The target is the CpXC domain-containing protein from Actinomycetes.

Target sequence: MKIRCACGNLVRDQTDFIPYKARVIADQDWSDALDALDADQLWSLSRTMWQCTECGRLFIEDHDDRLRVFAPDSPAAPSDLLRSVHRDAWKRPLVGHWRTWTSASDGPPGELWWGIGVADEGMEDFDRWEDLERRYYEVFERLRGGGLLRSAFLRRGGDMVHEWPSP

Starting minibinder sequence: GIPPFAHILYLEVELEEEGDRLIFNVDLLLEGVPKPIYMKLEVEKGNLSESEIFERLREQVKERFPGYLKIIDNIMRIVKYLYVNR

All structures and binding changes described here are a computational model's predictions, not experimental observations.

What does K70H do to the starting design, the first parent sequence? Lys70, in the binder's second helix, forms a salt bridge with target Asp16 and rests against target Trp43.

Result: The predicted effect is neutral, and the parent sequence stays. His70 keeps the Trp43 contact without the salt bridge, while binder Asn74 loses touch with Trp43. The charge pair seems dispensable when the side chain still lies against the tryptophan.

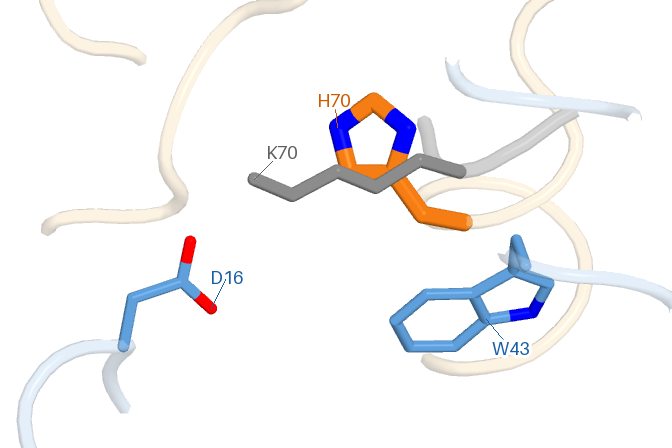
K70H beside target Asp16 and Trp43, with the old side chain in gray, the new one in orange and target residues in blue. These views use one predicted model apiece and draw its polar contacts as dashes; some don't hold up in repeat predictions, and the text doesn't count them.

Tyr10, in the binder's first strand, touches target Val95, His97 and Phe153 and hydrogen-bonds to His97. How does Y10I fare?

Result: The variant scores above the parent sequence and replaces it. Ile10 keeps only the packing with Val95 and His97. Binder Leu9 gains target Phe17 and Pro93, and binder His7 bonds to target Arg150, although other contacts lapse, including a backbone bond from binder Leu11 to target Gln14. A compact, strand-favoring side chain may let this segment settle better on the nonpolar surface.

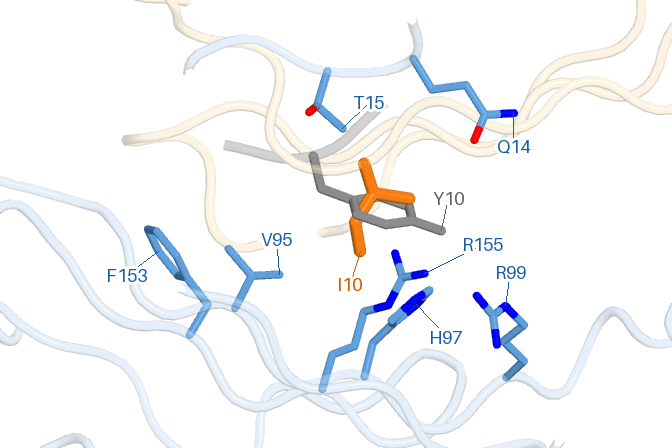
Y10I among target residues including Val95, His97 and Phe153.

Ile78, in the binder's second helix, lies against target Met1. What follows from I78W?

Result: The predicted effect is negative, so Ile78 stays. Trp78 touches target Met1, Lys2 and Gln14 and bonds to the Asp13 backbone, but the binder shifts. Its His7 and Ile8 lose hydrogen bonds to target Asp16 and gain others to Thr15. The bulky ring probably wins its contacts at the expense of the fit elsewhere.

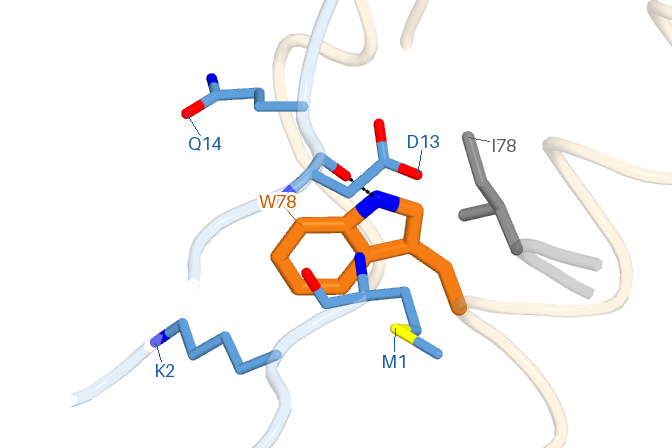
I78W with target Met1, Lys2, Asp13 and Gln14.

How does I8N/E14Y compare with the parent sequence? Binder loop residue Ile8 bonds to target Asp16 through its backbone, and Glu14, in the first strand, leans on target Trp101.

Result: The two score about level, and neither mutation is kept. Asn8 makes the same backbone bonds, Tyr14 touches target Trp101 and Ser103, and binder His7 loses its bond to target Arg150. The main contacts survive, which may explain the tie, though opposing effects could also cancel.

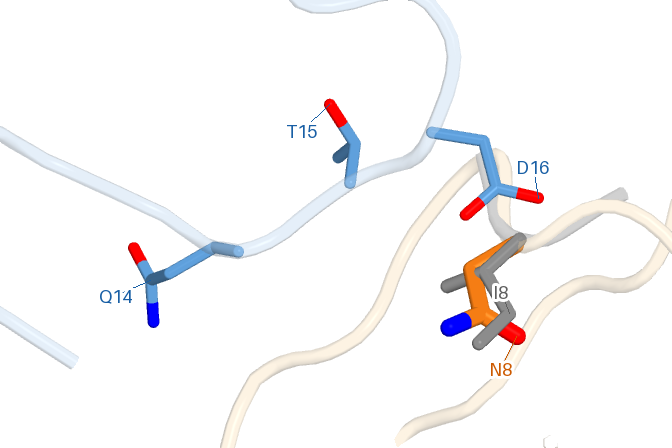
I8N beside target Gln14, Thr15 and Asp16.

Tyr38, in the binder's third strand, only grazes target Arg155, Gly157 and Gly158. What is the effect of Y38I?

Result: Predicted binding is essentially unchanged, and Tyr38 remains. Ile38 makes no lasting contact with the target, suggesting that the ring contributes little in this parent sequence.

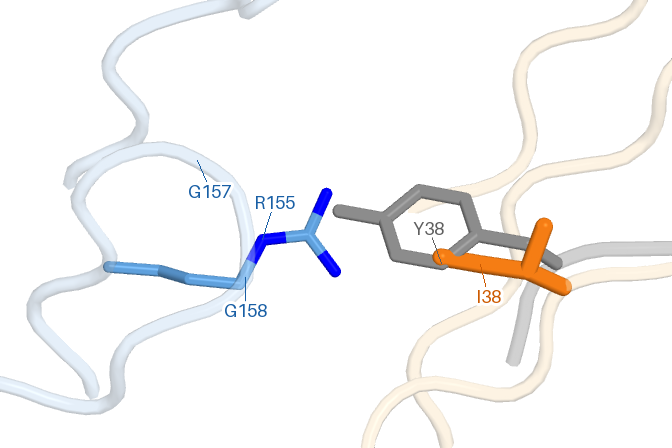
Y38I near target Arg155, Gly157 and Gly158.

Leu69, in the binder's second helix, sits against target Asp40 and Trp43, and its backbone bonds to Asp40. Where does L69E rank?

Result: It scores above the parent sequence and is carried forward. Glu69 retains just the backbone bond. Elsewhere, binder Pro4 gains contact with target Asp38 and a backbone bond with Ala39, and binder Phe5 reaches target Leu37. The benefit may be indirect, through better seating of the binder's N-terminal loop, since the glutamate's own contacts do not explain it.

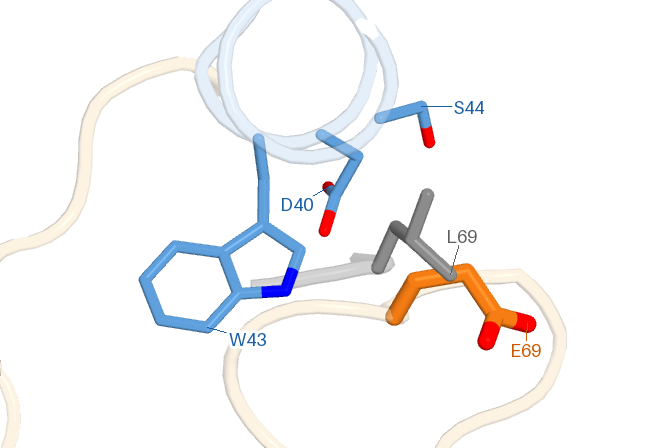
L69E with target Asp40, Trp43 and Ser44.

What happens with L29Q/R56K? Leu29, in the binder's second strand, contacts target Phe153 and Met160, while Arg56, in its first helix, has no stable partner on the target.

Result: The predicted effect is positive, and both mutations enter the parent sequence. Gln29 keeps Phe153, gives up Met160 and hydrogen-bonds to target Arg155, while Lys56 makes no lasting contact. Binder Leu9 adds target Trp113, and binder Tyr38 bonds to the backbone of target Gly158. An amide plausibly suits a site beside an arginine, but neither mutation is tested alone.

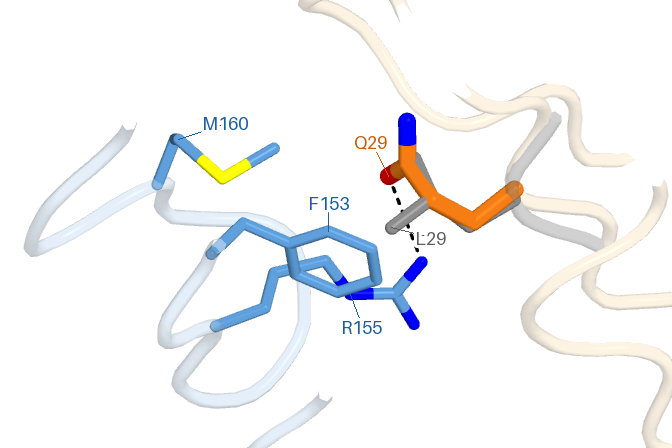
L29Q with target Phe153, Arg155 and Met160.

Binder loop residue Glu31 forms a salt bridge with target Arg150 and both touches and hydrogen-bonds to Ser151. Binder Glu69 has its backbone bond to target Asp40. How does E31R/E69D fare?

Result: It scores far below the parent sequence and is dropped. Arg31 only brushes Arg150 and Ser151, Asp69 hardly reaches target Asp40 and Trp43, and binder Leu9 loses target Pro93 and Val95. Placing a positive charge beside Arg150 is a likely cause, though the shorter acid at position 69 may share the blame.

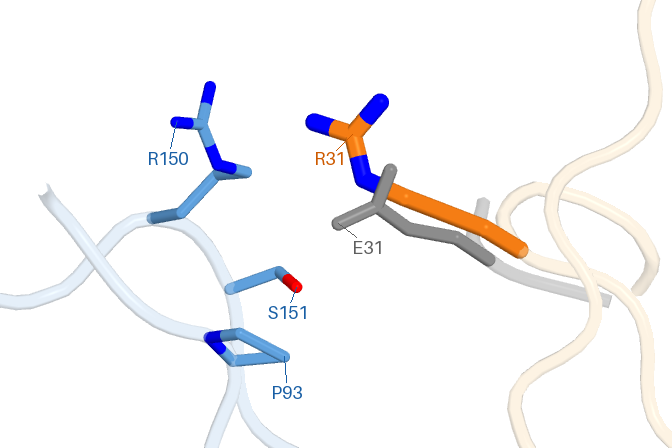
E31R near target Pro93, Arg150 and Ser151.

Leu11, in the binder's first strand, hydrogen-bonds through its backbone to target Gln14. What does L11H do?

Result: The predicted effect is strongly negative, and Leu11 is retained. The variant cannot be placed reliably on the target, so no contacts explain the loss. Perhaps the leucine side chain supports the binder's own fold in a way that polar histidine cannot.

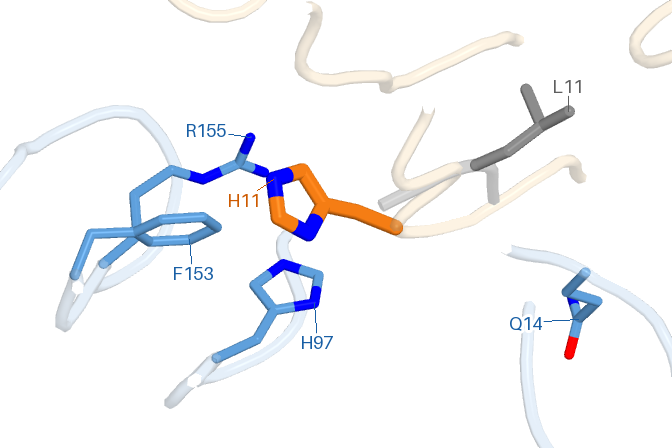
L11H laid onto the parent sequence's pose, with target Gln14, His97, Phe153 and Arg155.

What comes of E12V, given that Glu12, in the binder's first strand, forms a salt bridge with target Arg99?

Result: The variant scores on a par with the parent sequence and is not adopted. Val12 trades the salt bridge for contact with target Trp101, and binder Tyr38 loses its bond to target Gly158. The new nonpolar contact may offset these losses.

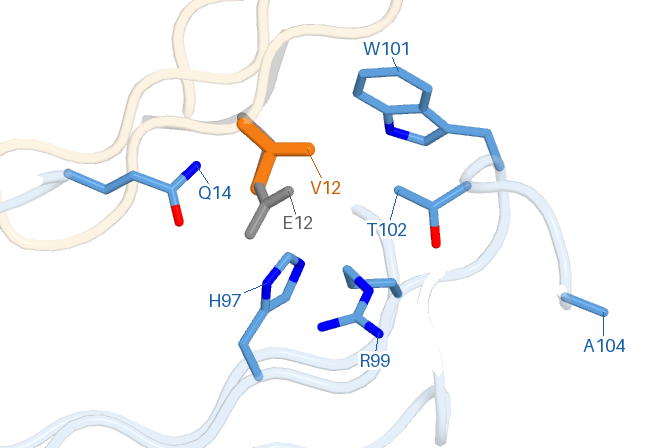
E12V among target residues including His97, Arg99 and Trp101.

Binder Ile8 holds target Asp16 by backbone bonds, and Leu9, in the first strand, nestles among target Phe17, Pro93, Val95, Trp113 and Phe153. Where does I8Q/L9F rank?

Result: It scores far below the parent sequence, which stands. Both new residues keep the same partners, but the binder moves, separating its Leu11 from target Gln14 and its Glu31 from target Ser151. Because position 8 accepts asparagine in an earlier variant, crowding by the larger Phe9 is the likelier cause, although it is not isolated.

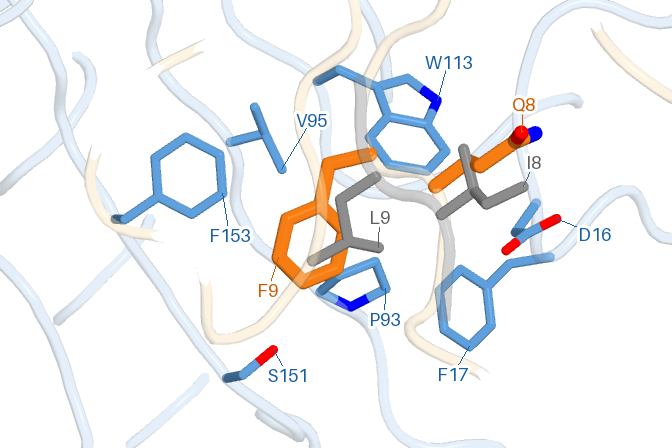
I8Q/L9F with target residues including Asp16, Phe17, Pro93, Val95, Trp113 and Phe153.

Tyr81, in the binder's second helix, lies against target Met1 and Lys2. What is the effect of Y81W?

Result: The predicted effect is positive, making this variant the parent sequence. Trp81 keeps both contacts and adds a hydrogen bond to the Lys2 backbone, although binder Glu12 now sits near the like charge of target Glu111. The indole probably suits the target's N-terminus by offering a broad face along with a hydrogen-bond donor.

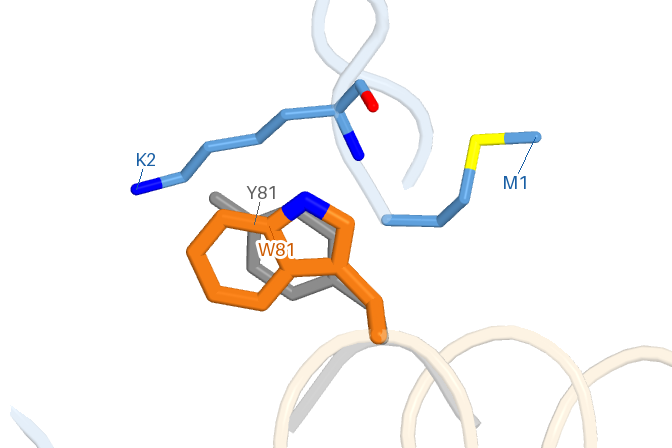
Y81W beside target Met1 and Lys2.

How does D27E/V33R compare? Asp27, in the binder's second strand, touches target Trp101 and forms a salt bridge with Arg155, while binder loop residue Val33 has no persistent target contact.

Result: The variant scores far below the parent sequence and is set aside. Glu27 keeps both interactions, and Arg33 skims target Met160. Binder His7 gains a bond to target Arg150, but binder Pro4 loses its bond to target Ala39, and Phe5 leaves target Leu37 and Asp38. That loosened loop may account for the drop, but the contacts do not show which mutation is responsible.

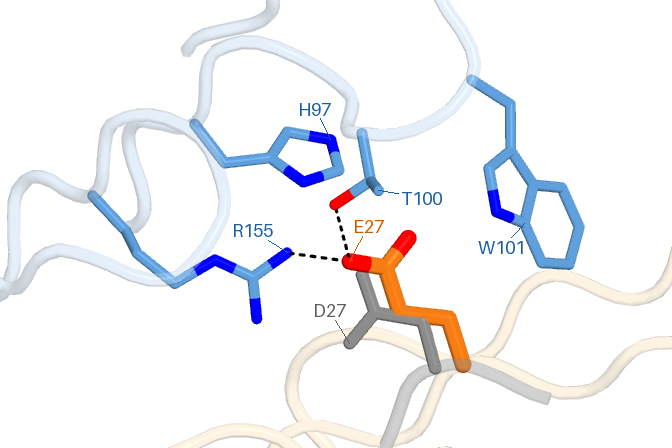
D27E with target His97, Thr100, Trp101 and Arg155.

Binder Leu9 occupies the nonpolar patch around target Phe17, Val95 and Trp113. Binder Tyr38 now touches target Trp101 and Gly158 and bonds to the backbones of Gly157 and Gly158. What follows from L9R/Y38L?

Result: The predicted effect is sharply negative, and neither mutation is kept. No dependable arrangement of the complex emerges. Burying a charge at position 9 is probably costly. Losing Tyr38 may matter too, since it is more engaged here than in the neutral Y38I comparison.

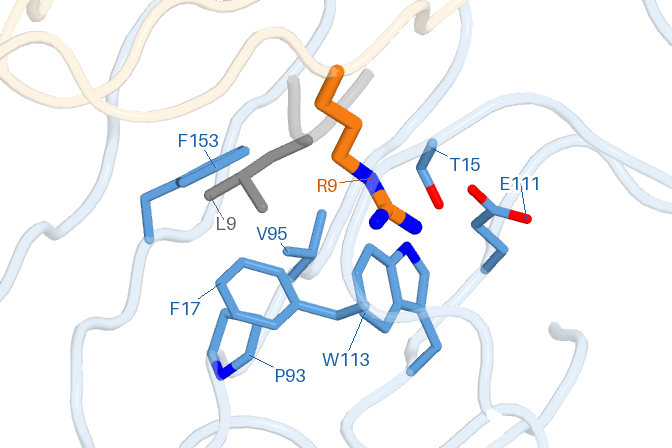
L9R laid onto the parent sequence's pose, with target residues including Phe17, Val95, Trp113 and Phe153.

Binder Lys70 pairs with target Asp16, rests on Trp43 and now also bonds through its backbone to target Asp40. How does K70V fare?

Result: It scores far below the parent sequence, with no trustworthy placement on the target, so Lys70 stays. Histidine's earlier tie suggests that the missing salt bridge is not the whole reason. Short, branched valine may fail to reach Trp43 or may unsettle the helix.

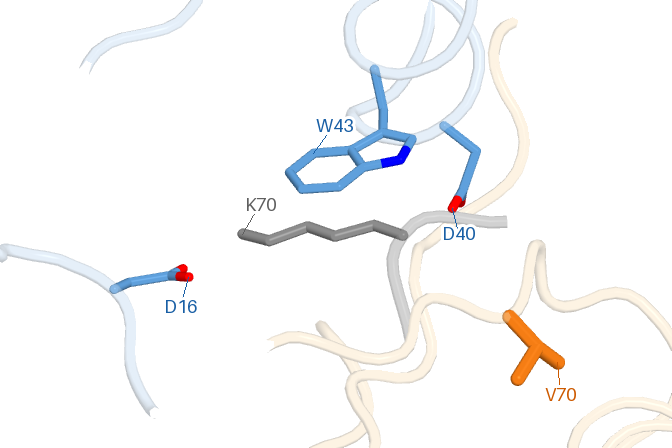
K70V laid onto the parent sequence's pose, with target Asp16, Asp40 and Trp43.

What does E12G do? Binder Glu12 has its salt bridge to target Arg99 and lies close to target Glu111.

Result: The predicted effect is large and negative, and Glu12 remains. Gly12 makes only faint contact with target Trp101, and binder Tyr38 loses its bond to target Gly158. Valine gives up that bond and the salt bridge without penalty, so glycine's flexibility and lack of compensating packing are the likelier problems.

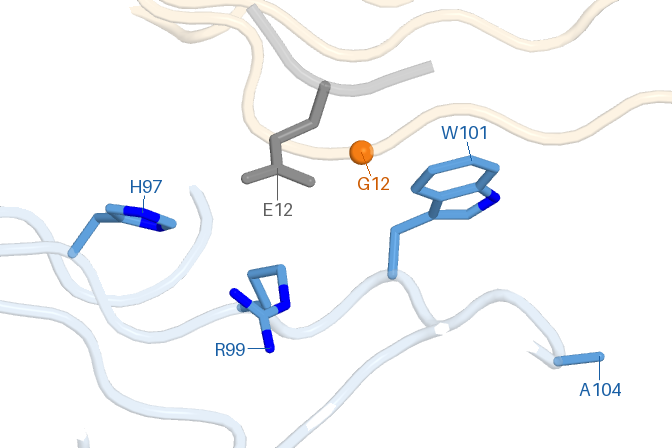
E12G near target His97, Arg99, Trp101 and Ala104.

Phe5, in the binder's N-terminal loop, covers target Leu37, Asp38 and Ala39. Where does F5K rank?

Result: The variant scores below the parent sequence and is not kept. Lys5 scarcely meets Ala39, binder Pro4 loses its backbone bond to that residue, and binder His7 no longer presses against target Asp16. The aromatic ring appears to help pin this loop in place.

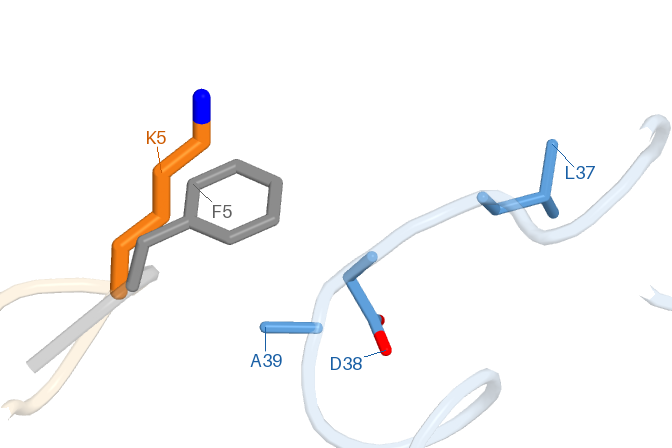
F5K beside target Leu37, Asp38 and Ala39.

The best design overall carries Y10I/L29Q/R56K/L69E/Y81W. It scores far above the start, and its interface is predicted with confidence.

Final sequence: GIPPFAHILILEVELEEEGDRLIFNVDLQLEGVPKPIYMKLEVEKGNLSESEIFEKLREQVKERFPGYEKIIDNIMRIVKWLYVNR

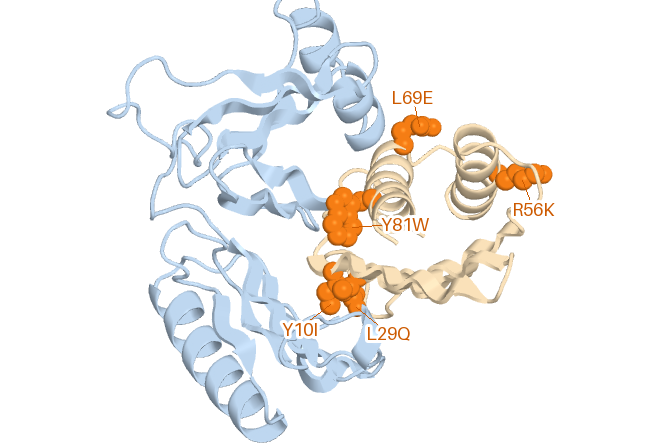
The final complex, with the target in pale blue, the binder in pale orange and side chains that differ from the start as orange spheres.

Against this target, the predictions favor a binder whose first strand carries medium-sized aliphatic side chains: Leu9 and Ile10 on the surface around target Val95 and Phe153, with Leu11 beside them. Binder position 12 accepts glutamate or valine. The preceding loop does better with phenylalanine than lysine at position 5, and holds target Asp16 through His7 and the backbone of residue 8. Nearby, the favored polar residues are binder Asp27 and Gln29 facing target Arg155, and binder Glu31 facing target Arg150, though that evidence comes from paired mutations.

In the binder's second helix, the predictions favor glutamate over leucine at 69, lysine or histidine at 70 against target Trp43, and Ile78 and Trp81 at the target's N-terminus. Binder Arg77 forms modelled salt bridges with target Asp13 and Glu61 but is never varied.

They argue against histidine at binder position 11, glycine at 12, valine at 70 and tryptophan at 78, as well as the D27E/V33R pair and, less certainly, bulk or charge at 9 and a positive charge at 31. Extra local contacts seem to help predicted binding only when the rest of the interface stays seated.